Q: The target is Type II secretion system protein GspE N-terminal domain-containing protein, from Bacteria division TA06: MAIRRKLLGDILVSTGAVQVGDLTMALETQKAMRSQGVEMRIGAILLEAGHIKRHQLDEALRLQGTVA

The starting antibody Fv, numbered sequentially along each chain, is: VH: EVKLEESGGGLVQPGGSMKLSCAASGFTFSNYDMDWVRQSPEKGLEWVAEIETKPTNYAIHYAESVKGRFTVSRDDSKSSVYLQMNSLRAEDTGIYYCSGKNFRYWGQGTLVTVSA VL: QVVLTQSPGIMSASPGEKVTITCSASSSVFSMYWFQQKPGTSPKLWIYSALMFASGVPARFRGSGSGTSYSLTISRMEAEDAATYYCQQRNDDSYTFGGGTKLEIK

Predicted starting complex, target first:
Amino acid sequence: MAIRRKLLGDILVSTGAVQVGDLTMALETQKAMRSQGVEMRIGAILLEAGHIKRHQLDEALRLQGTVA
Amino acid sequence: EVKLEESGGGLVQPGGSMKLSCAASGFTFSNYDMDWVRQSPEKGLEWVAEIETKPTNYAIHYAESVKGRFTVSRDDSKSSVYLQMNSLRAEDTGIYYCSGKNFRYWGQGTLVTVSA
Amino acid sequence: QVVLTQSPGIMSASPGEKVTITCSASSSVFSMYWFQQKPGTSPKLWIYSALMFASGVPARFRGSGSGTSYSLTISRMEAEDAATYYCQQRNDDSYTFGGGTKLEIK
């Protein structure tokens, strides 16, 4: 049976690192960047925009790697 | 409209104490970390303290220059953050700002003067 | 503790000139944030990456750099750009600002 991976943004919201509204705006930023040929991962956008701290991103990535 | 308003500044002698307040409106205060930043002509901008939110059990961080002398606190029911300053020194003189949402929101500042 | 050194401390530029302000870190940092402050006002978050800007920031502004060397560039100076600019780095539990660069219009 395939194990469903949680999206990084959902993990960041569930841990309280980012609010859903701020994540939504960051996803719109990512979409706009893609339309101009710029690829940037949502975790990097959130970190560089100052919405999350590095330890919050690292913890979320660790949790994402421990697929249930 | 987001608004942060600092109050409580004034003149104080070295060794004295003072408590600053910052009242917030226009955003969900309880969702965001709050910071105190001060500014003087000699040192420019200097981060002072941060208080986080409920998910981190309101974790608190201080600049080394104020650790042990300053206490930051927040009251989410009043949308307010506070800075208790004790054992004040001349080098603590400056304009004190509160800032929110990862330094995106700033108040107008309140002046603290520590002078004999 | 990361020390940020801004250069120059003060500079003047005529309208239309290209302006470059630098910020050097004592050790490598992940990203650099820039604040604009005009006399009598609070600092304003202005640039938070080479690719991302605060809302309302004119396109003539650009941030660049990595590691220990960062810069803010204004492609063509305008009178409204006269201000003091501060760089800031953010570690998880502490933040430091540069000493500021006062930019004046000639």

A: All structures and outcomes here are computed predictions, with no experimental testing behind them.

Q: Light-chain D92 in CDR-L3 hydrogen-bonds to the backbone of target R54 and H55, while light-chain Y95 grazes target K53. What do D92S and Y95S do?

A: Predicted binding is much weaker, and no reliable pose emerges. Serine may be too short to preserve these contacts. The starting design remains the template.

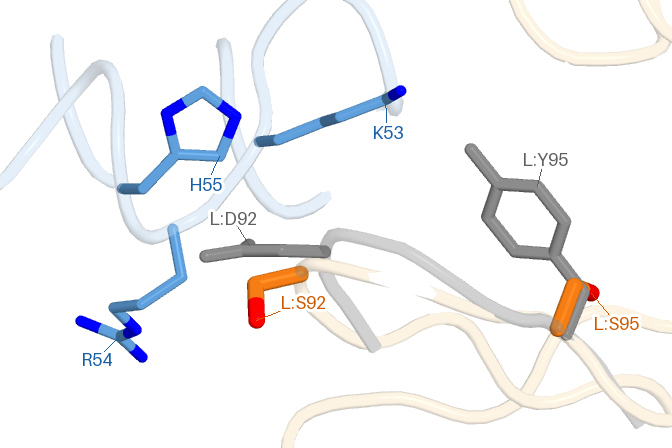
Light-chain D92S and Y95S near target K53, R54 and H55, with old side chains gray, new ones orange and target residues blue. The close-ups each come from a single predicted structure, whose polar contacts are dashed; a bond that most other predictions lack is treated as absent in the text.

Q: Heavy-chain N31 in CDR-H1 hydrogen-bonds to target Q19, and heavy-chain E50 in CDR-H2 forms a salt bridge with target K53. What about N31F with E50Q?

A: Predicted binding is improved, and this candidate becomes the template. F31 rests against Q19, and Q50 hydrogen-bonds to K53. With other acidic residues around that lysine, a neutral partner may suffice, though either substitution could explain the gain.

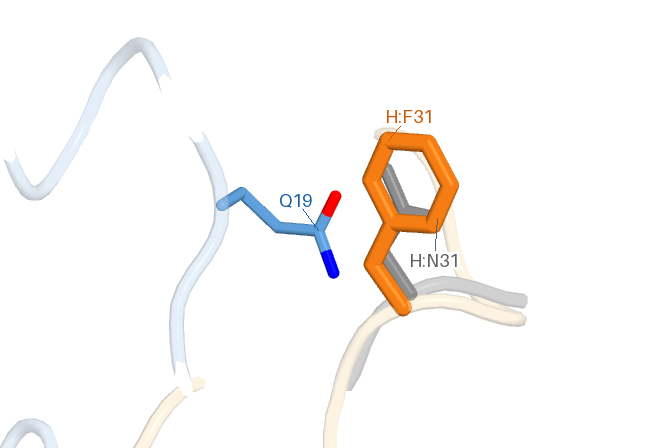
Heavy-chain N31F beside target Q19.

Q: Next come heavy-chain N102H and light-chain F30E. N102 in CDR-H3 hydrogen-bonds to the backbone of target G50, and F30 in CDR-L1 brushes target R54.

A: Predicted binding is essentially unchanged, so the template stays. H102 bonds to the backbone of target G50 and H51, and E30 pairs with R54. Light-chain Y33 loses contact with G50, perhaps offsetting these additions.

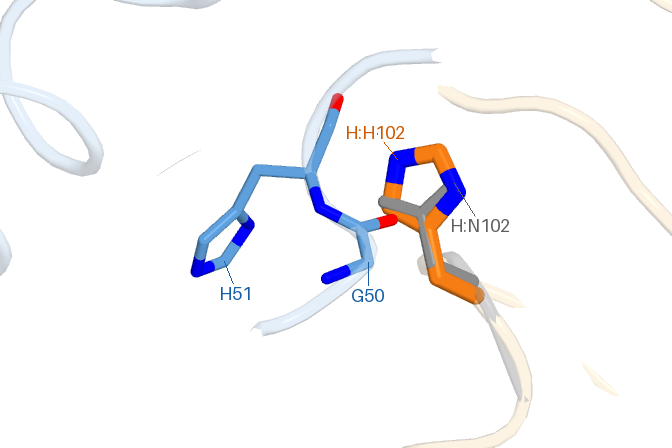
Heavy-chain N102H with target G50 and H51.

Q: Heavy-chain Q50 hydrogen-bonds to target K53, and heavy-chain K101 in CDR-H3 makes a salt bridge with target D22. How do Q50W and K101V fare?

A: The modelled interface deteriorates sharply, leaving no dependable pose. Tryptophan may crowd K53, and valine offers D22 no polar partner.

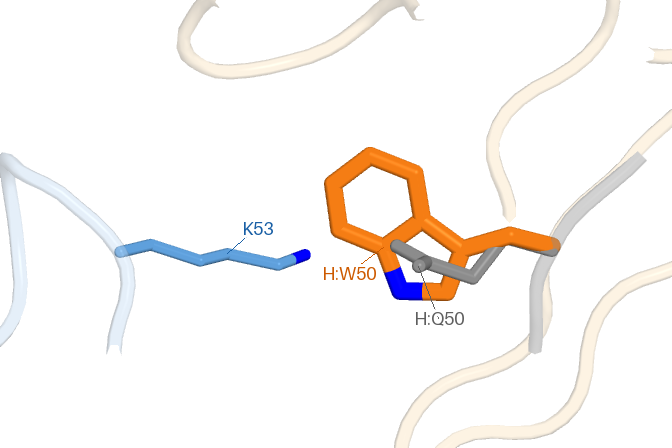
Heavy-chain Q50W, laid onto the template's pose, near target K53.

Q: Suppose heavy-chain K101F replaces that partner of target D22, while light-chain Y48L alters a framework residue lying against target A49.

A: Predicted binding is greatly reduced, and the pose is uncertain. Phenylalanine cannot hydrogen-bond to D22, and leucine may cover A49 less well.

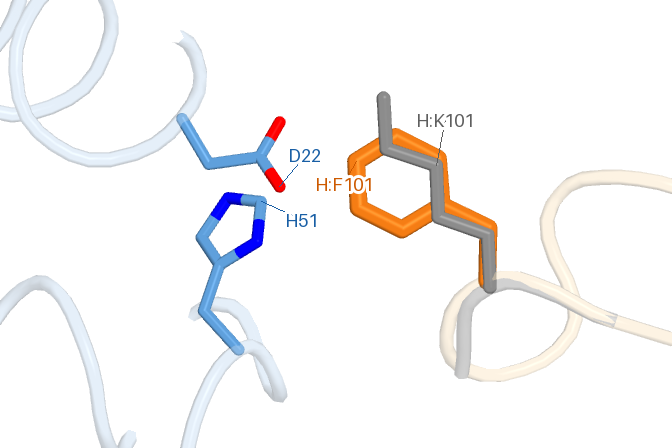
Heavy-chain K101F, laid onto the template's pose, near target D22 and H51.

Q: Heavy-chain F31 touches target Q19, and light-chain M52 in CDR-L2 nestles against target I45, E48 and A49. What follows from F31K and M52Y?

A: The pair is predicted to diminish binding. K31 still touches Q19, but Y52 makes no lasting contact. Flexible methionine probably fits this largely nonpolar patch better than a rigid ring.

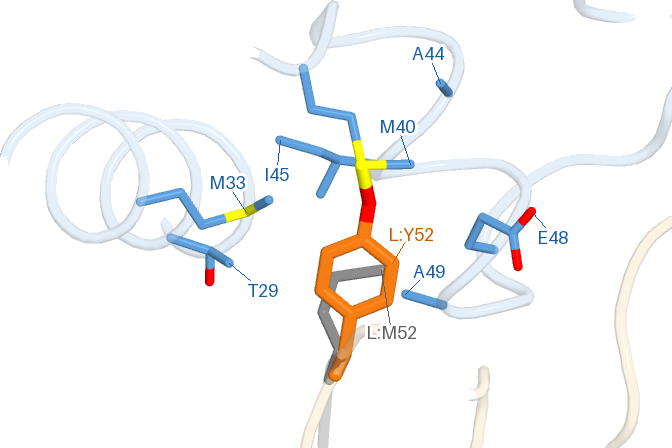
Light-chain M52Y amid target residues including I45, E48 and A49.

Q: And light-chain F30D with Y48R, where F30 skims target R54 and Y48 covers target A49?

A: Predicted binding is far weaker. D30 forms a salt bridge with R54, but R48 hardly reaches target E48 and A49, and heavy-chain D33 loses its bridge to target K53. Both candidates replacing light-chain Y48 fare badly, suggesting that its ring matters.

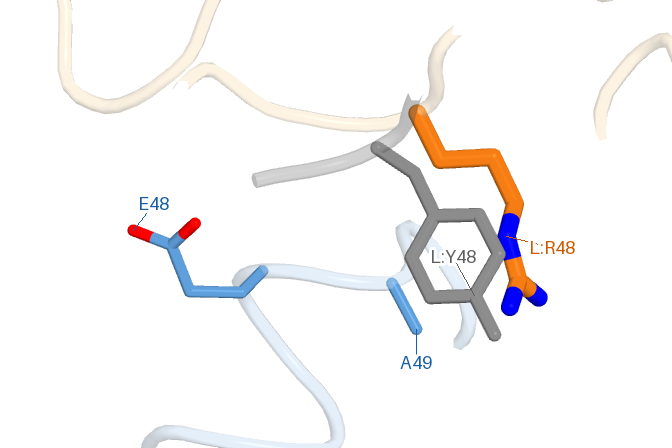
Light-chain Y48R near target E48 and A49.

Q: In CDR-H1, heavy-chain F31 meets target Q19 and heavy-chain D33 pairs with target K53. What happens with F31D and D33S?

A: The modelled interface deteriorates. D31 stays against Q19, while S33 has no steady partner. The cost may come from the smaller surface at 31, the vacated contact at 33, or both.

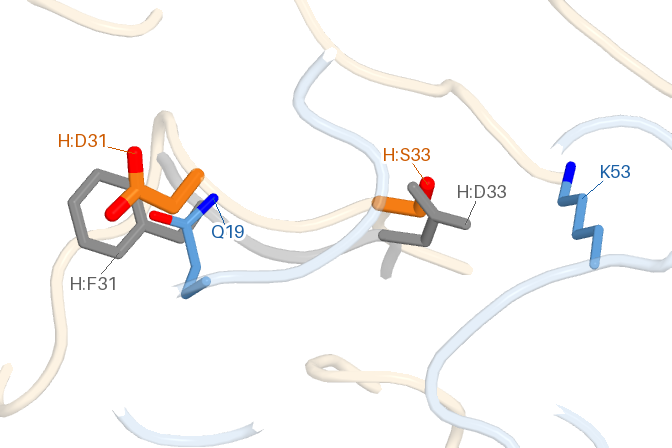
Heavy-chain F31D and D33S with target Q19 and K53.

Q: Heavy-chain P55 in CDR-H2 lightly touches target T15 and G16, and light-chain Y95 grazes target K53. What of P55D and Y95K?

A: Predicted binding is reduced. D55 bridges to K53 and hydrogen-bonds to target H55 and Q56, while K95 finds no stable contact. The pose shifts, and heavy-chain Q50 and light-chain Y33 lose hydrogen bonds, so the new bonds seem to come at the expense of existing ones.

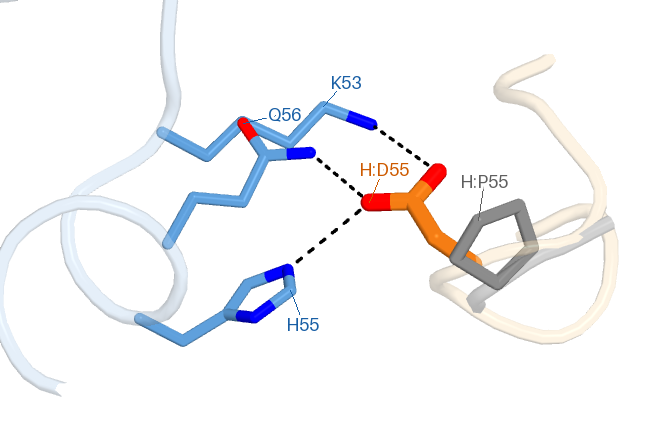
Heavy-chain P55D with target K53, H55 and Q56, the old binder laid onto the new pose.

Q: Heavy-chain D33 pairs with target K53, whereas light-chain L51 in CDR-L2 has no steady contact. How do D33W and L51W compare?

A: Predicted binding stays about the same, and the template is kept. W33 lies against target I52 and K53, W51 reaches target M33 and V38, and heavy-chain H61 gains a hydrogen bond to K53. These contacts may compensate for the lost salt bridge.

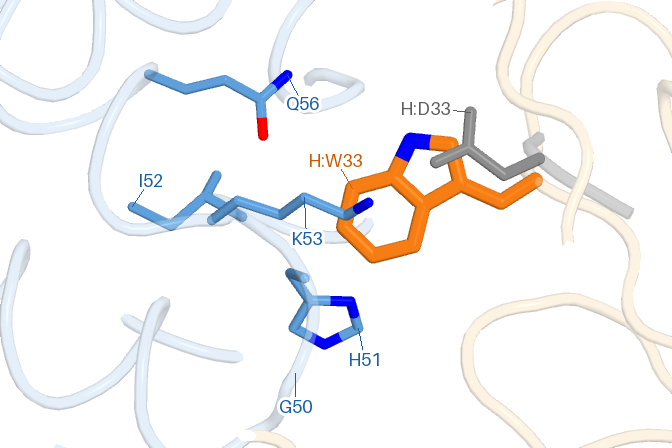
Heavy-chain D33W near target I52 and K53.

Q: Consider heavy-chain E52Q and light-chain S49K. E52 in CDR-H2 forms a salt bridge with target K53, and S49 in CDR-L2 sits against target E48.

A: These are predicted to diminish binding severely, with no trustworthy pose. K53 may need the charge of heavy-chain E52, or lysine may be too large for the serine's space despite the acid nearby.

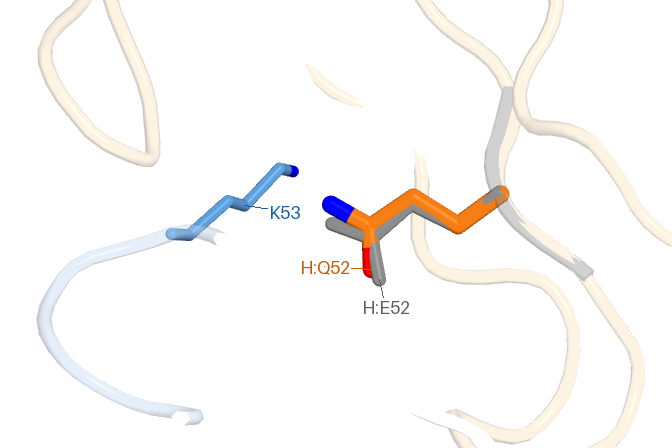
Heavy-chain E52Q, laid onto the template's pose, near target K53.

Q: Heavy-chain R104 in CDR-H3 hydrogen-bonds to the backbone of target A49, and light-chain R90 in CDR-L3 just reaches target G50. What do R104M and R90L bring?

A: Much weaker predicted binding, without a settled pose. Neither new side chain can donate a hydrogen bond, which probably matters beside this exposed backbone.

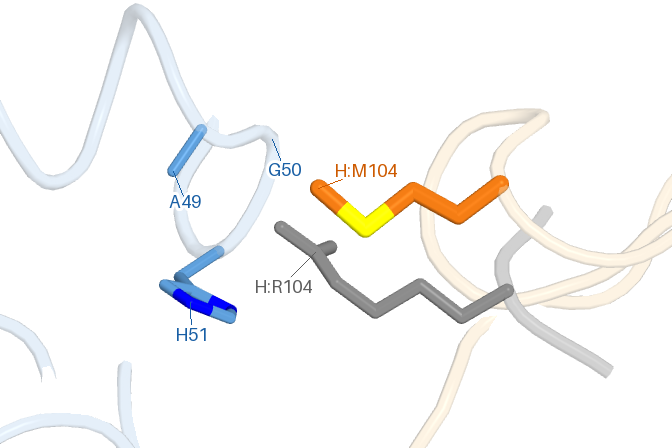
Heavy-chain R104M near target A49, G50 and H51.

Q: Heavy-chain Y32 in CDR-H1 touches target Q19 and hydrogen-bonds to target D22, while heavy-chain Q50 bonds to target K53. What about Y32R with Q50Y?

A: Predicted binding is reduced. R32 forms a salt bridge with D22, but Y50 only leans on K53, and heavy-chain E52 loses its bridge to that lysine. Disruption around K53 may outweigh the new pairing.

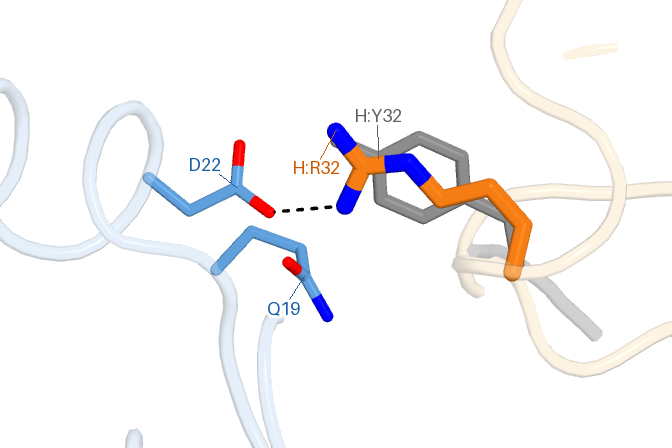
Heavy-chain Y32R with target Q19 and D22.

Q: And heavy-chain Y32K, at that same contact with target Q19 and D22, plus light-chain F30Y, where the ring brushes target R54?

A: The modelled interface deteriorates. Y30 settles against R54, but K32 scarcely touches Q19 or D22, and heavy-chain D33 loses its bridge to target K53. Tyrosine at 32 may offer a combination of surface and hydrogen bonding that neither basic residue matches.

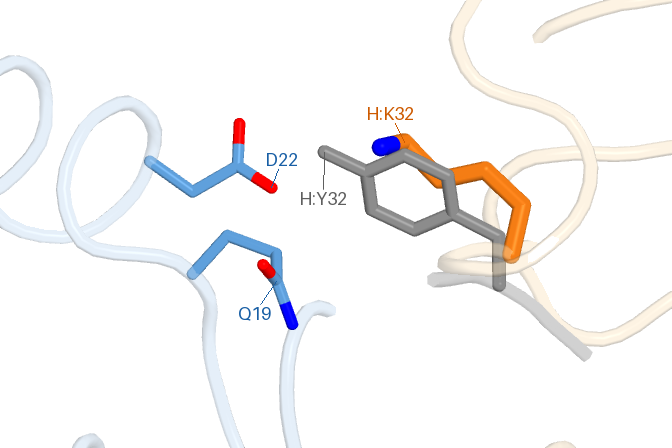
Heavy-chain Y32K with target Q19 and D22.

Q: Heavy-chain E52 pairs with target K53, and heavy-chain N102 bonds to the backbone of target G50. How does E52Q fare with N102F?

A: Predicted binding is greatly reduced, and no convincing pose forms. Both candidates carrying E52Q fare this way, pointing to the lost charge, though phenylalanine also gives up a side chain able to hydrogen-bond.

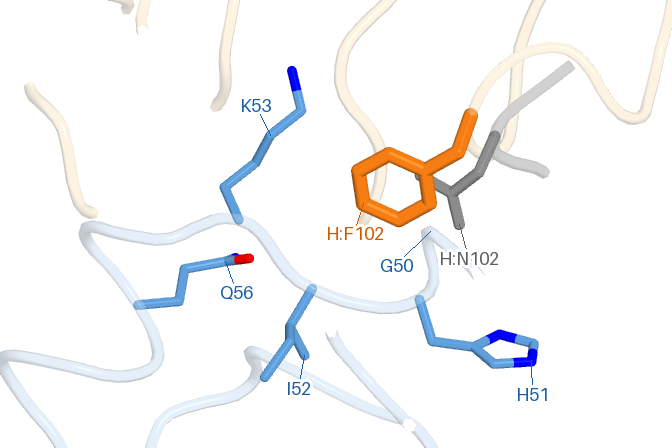
Heavy-chain N102F, laid out near target G50, H51 and K53.

Q: Light-chain S31 in CDR-L1 grazes target E48, and light-chain R90 grazes target G50. What do S31P and R90L do?

A: The modelled interface deteriorates markedly. P31 presses against target L47 and E48, and L90 only skims target R54. Heavy-chain Y32 and Q50 lose their hydrogen bonds to target D22 and K53, suggesting that the disturbance spreads across the interface.

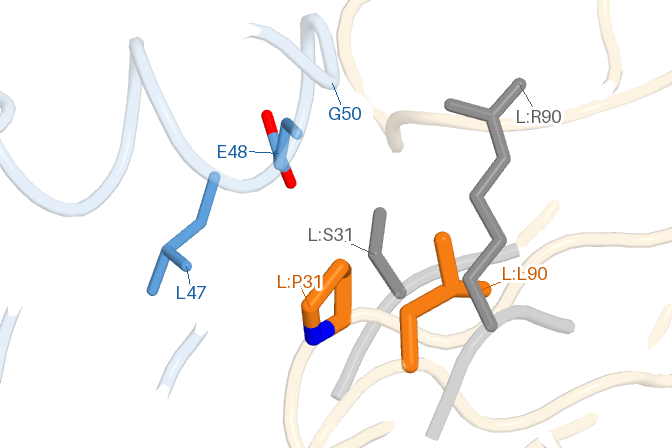
Light-chain S31P and R90L with target L47, E48 and G50.

Q: What if heavy-chain F31, against target Q19, and heavy-chain E52, paired with target K53, undergo F31P and E52D?

A: Predicted binding is far weaker. Both contacts persist, although light-chain D93 loses its salt bridge to K53. The contacts do not fully explain so large a drop; the shorter acid may displace the lysine, or proline may strain CDR-H1.

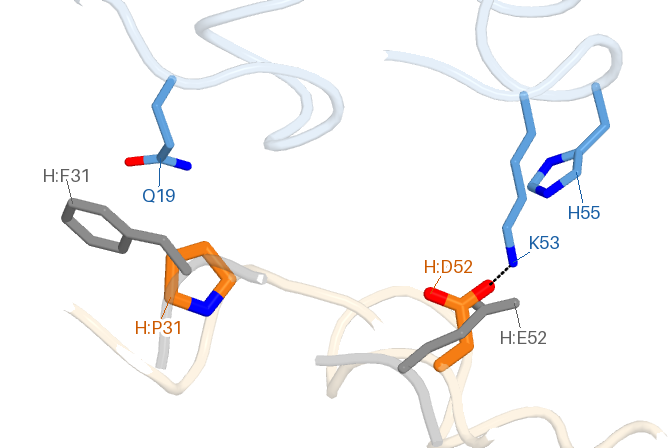
Heavy-chain E52D and F31P with target Q19, K53 and H55.

Q: Heavy-chain K101 pairs with target D22. Light-chain Y33 in CDR-L1 bonds to the backbone of target L47 and E48 and touches target G50. What about K101Y with Y33R?

A: They are predicted to boost binding greatly, and this candidate becomes the template. Y101 hydrogen-bonds to D22 and lies against both it and target H51, while R33 bonds to the E48 backbone. Light-chain L51 and M52 gain contacts with target V38 and M40, respectively, though heavy-chain D33 and N102 lose polar contacts. Unlike valine or phenylalanine, tyrosine supplies both a ring and a donor for D22, which may help, but neither substitution is isolated.

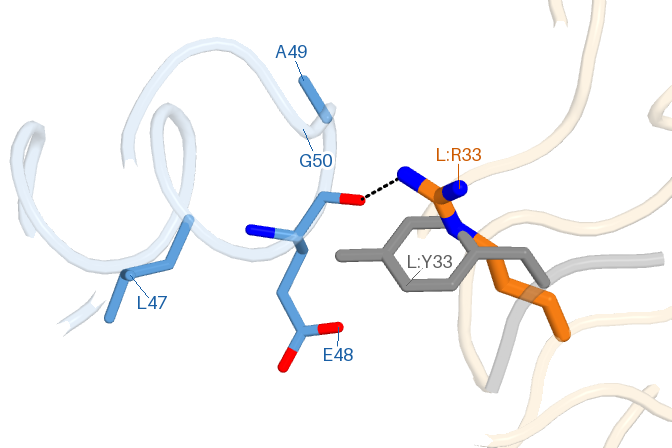
Light-chain Y33R with target L47, E48, A49 and G50.

Q: Which design is best overall?

A: The one carrying heavy-chain N31F, E50Q and K101Y with light-chain Y33R. Its predicted binding is much stronger than the starting design's, and its modelled pose is confident: VH: EVKLEESGGGLVQPGGSMKLSCAASGFTFSFYDMDWVRQSPEKGLEWVAQIETKPTNYAIHYAESVKGRFTVSRDDSKSSVYLQMNSLRAEDTGIYYCSGYNFRYWGQGTLVTVSA VL: QVVLTQSPGIMSASPGEKVTITCSASSSVFSMRWFQQKPGTSPKLWIYSALMFASGVPARFRGSGSGTSYSLTISRMEAEDAATYYCQQRNDDSYTFGGGTKLEIK

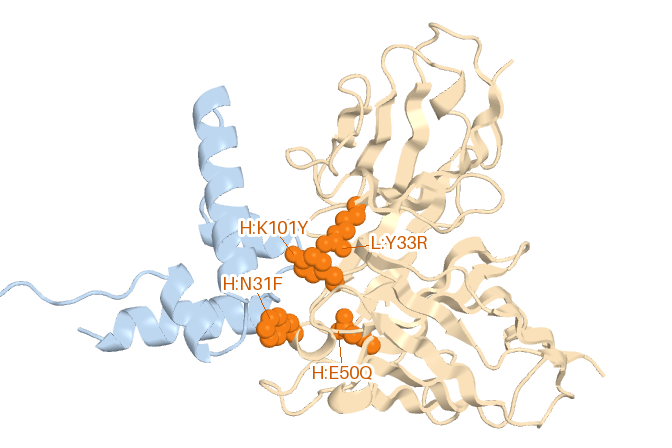
The final complex, with the target pale blue, the binder pale orange and side chains that differ from the start as orange spheres.

Q: What does this target want from a binder?

A: Substitutions come in pairs, so single-position preferences are inferences. The predictions favor tyrosines at heavy-chain 32 and 101 to cover and hydrogen-bond to target D22, with heavy-chain F31 against target Q19. At target K53, they favor glutamate at heavy-chain 52 beside glutamine at 50, with light-chain D92 holding the neighboring backbone.

The backbone of target L47 to A49 suits hydrogen-bond donors, here light-chain R33 and R90 and heavy-chain R104. The nonpolar surface around target M40, I45 and A49 suits flexible light-chain M52 and aromatic Y48.

The predictions argue against neutralizing or shortening heavy-chain E52, placing large rings at heavy-chain 50, leaving heavy-chain 101 without a donor, or making those arginines nonpolar. An added salt bridge is no guarantee either: candidates that gain one at target R54, K53 or D22 lose other contacts and show no improvement in predicted binding.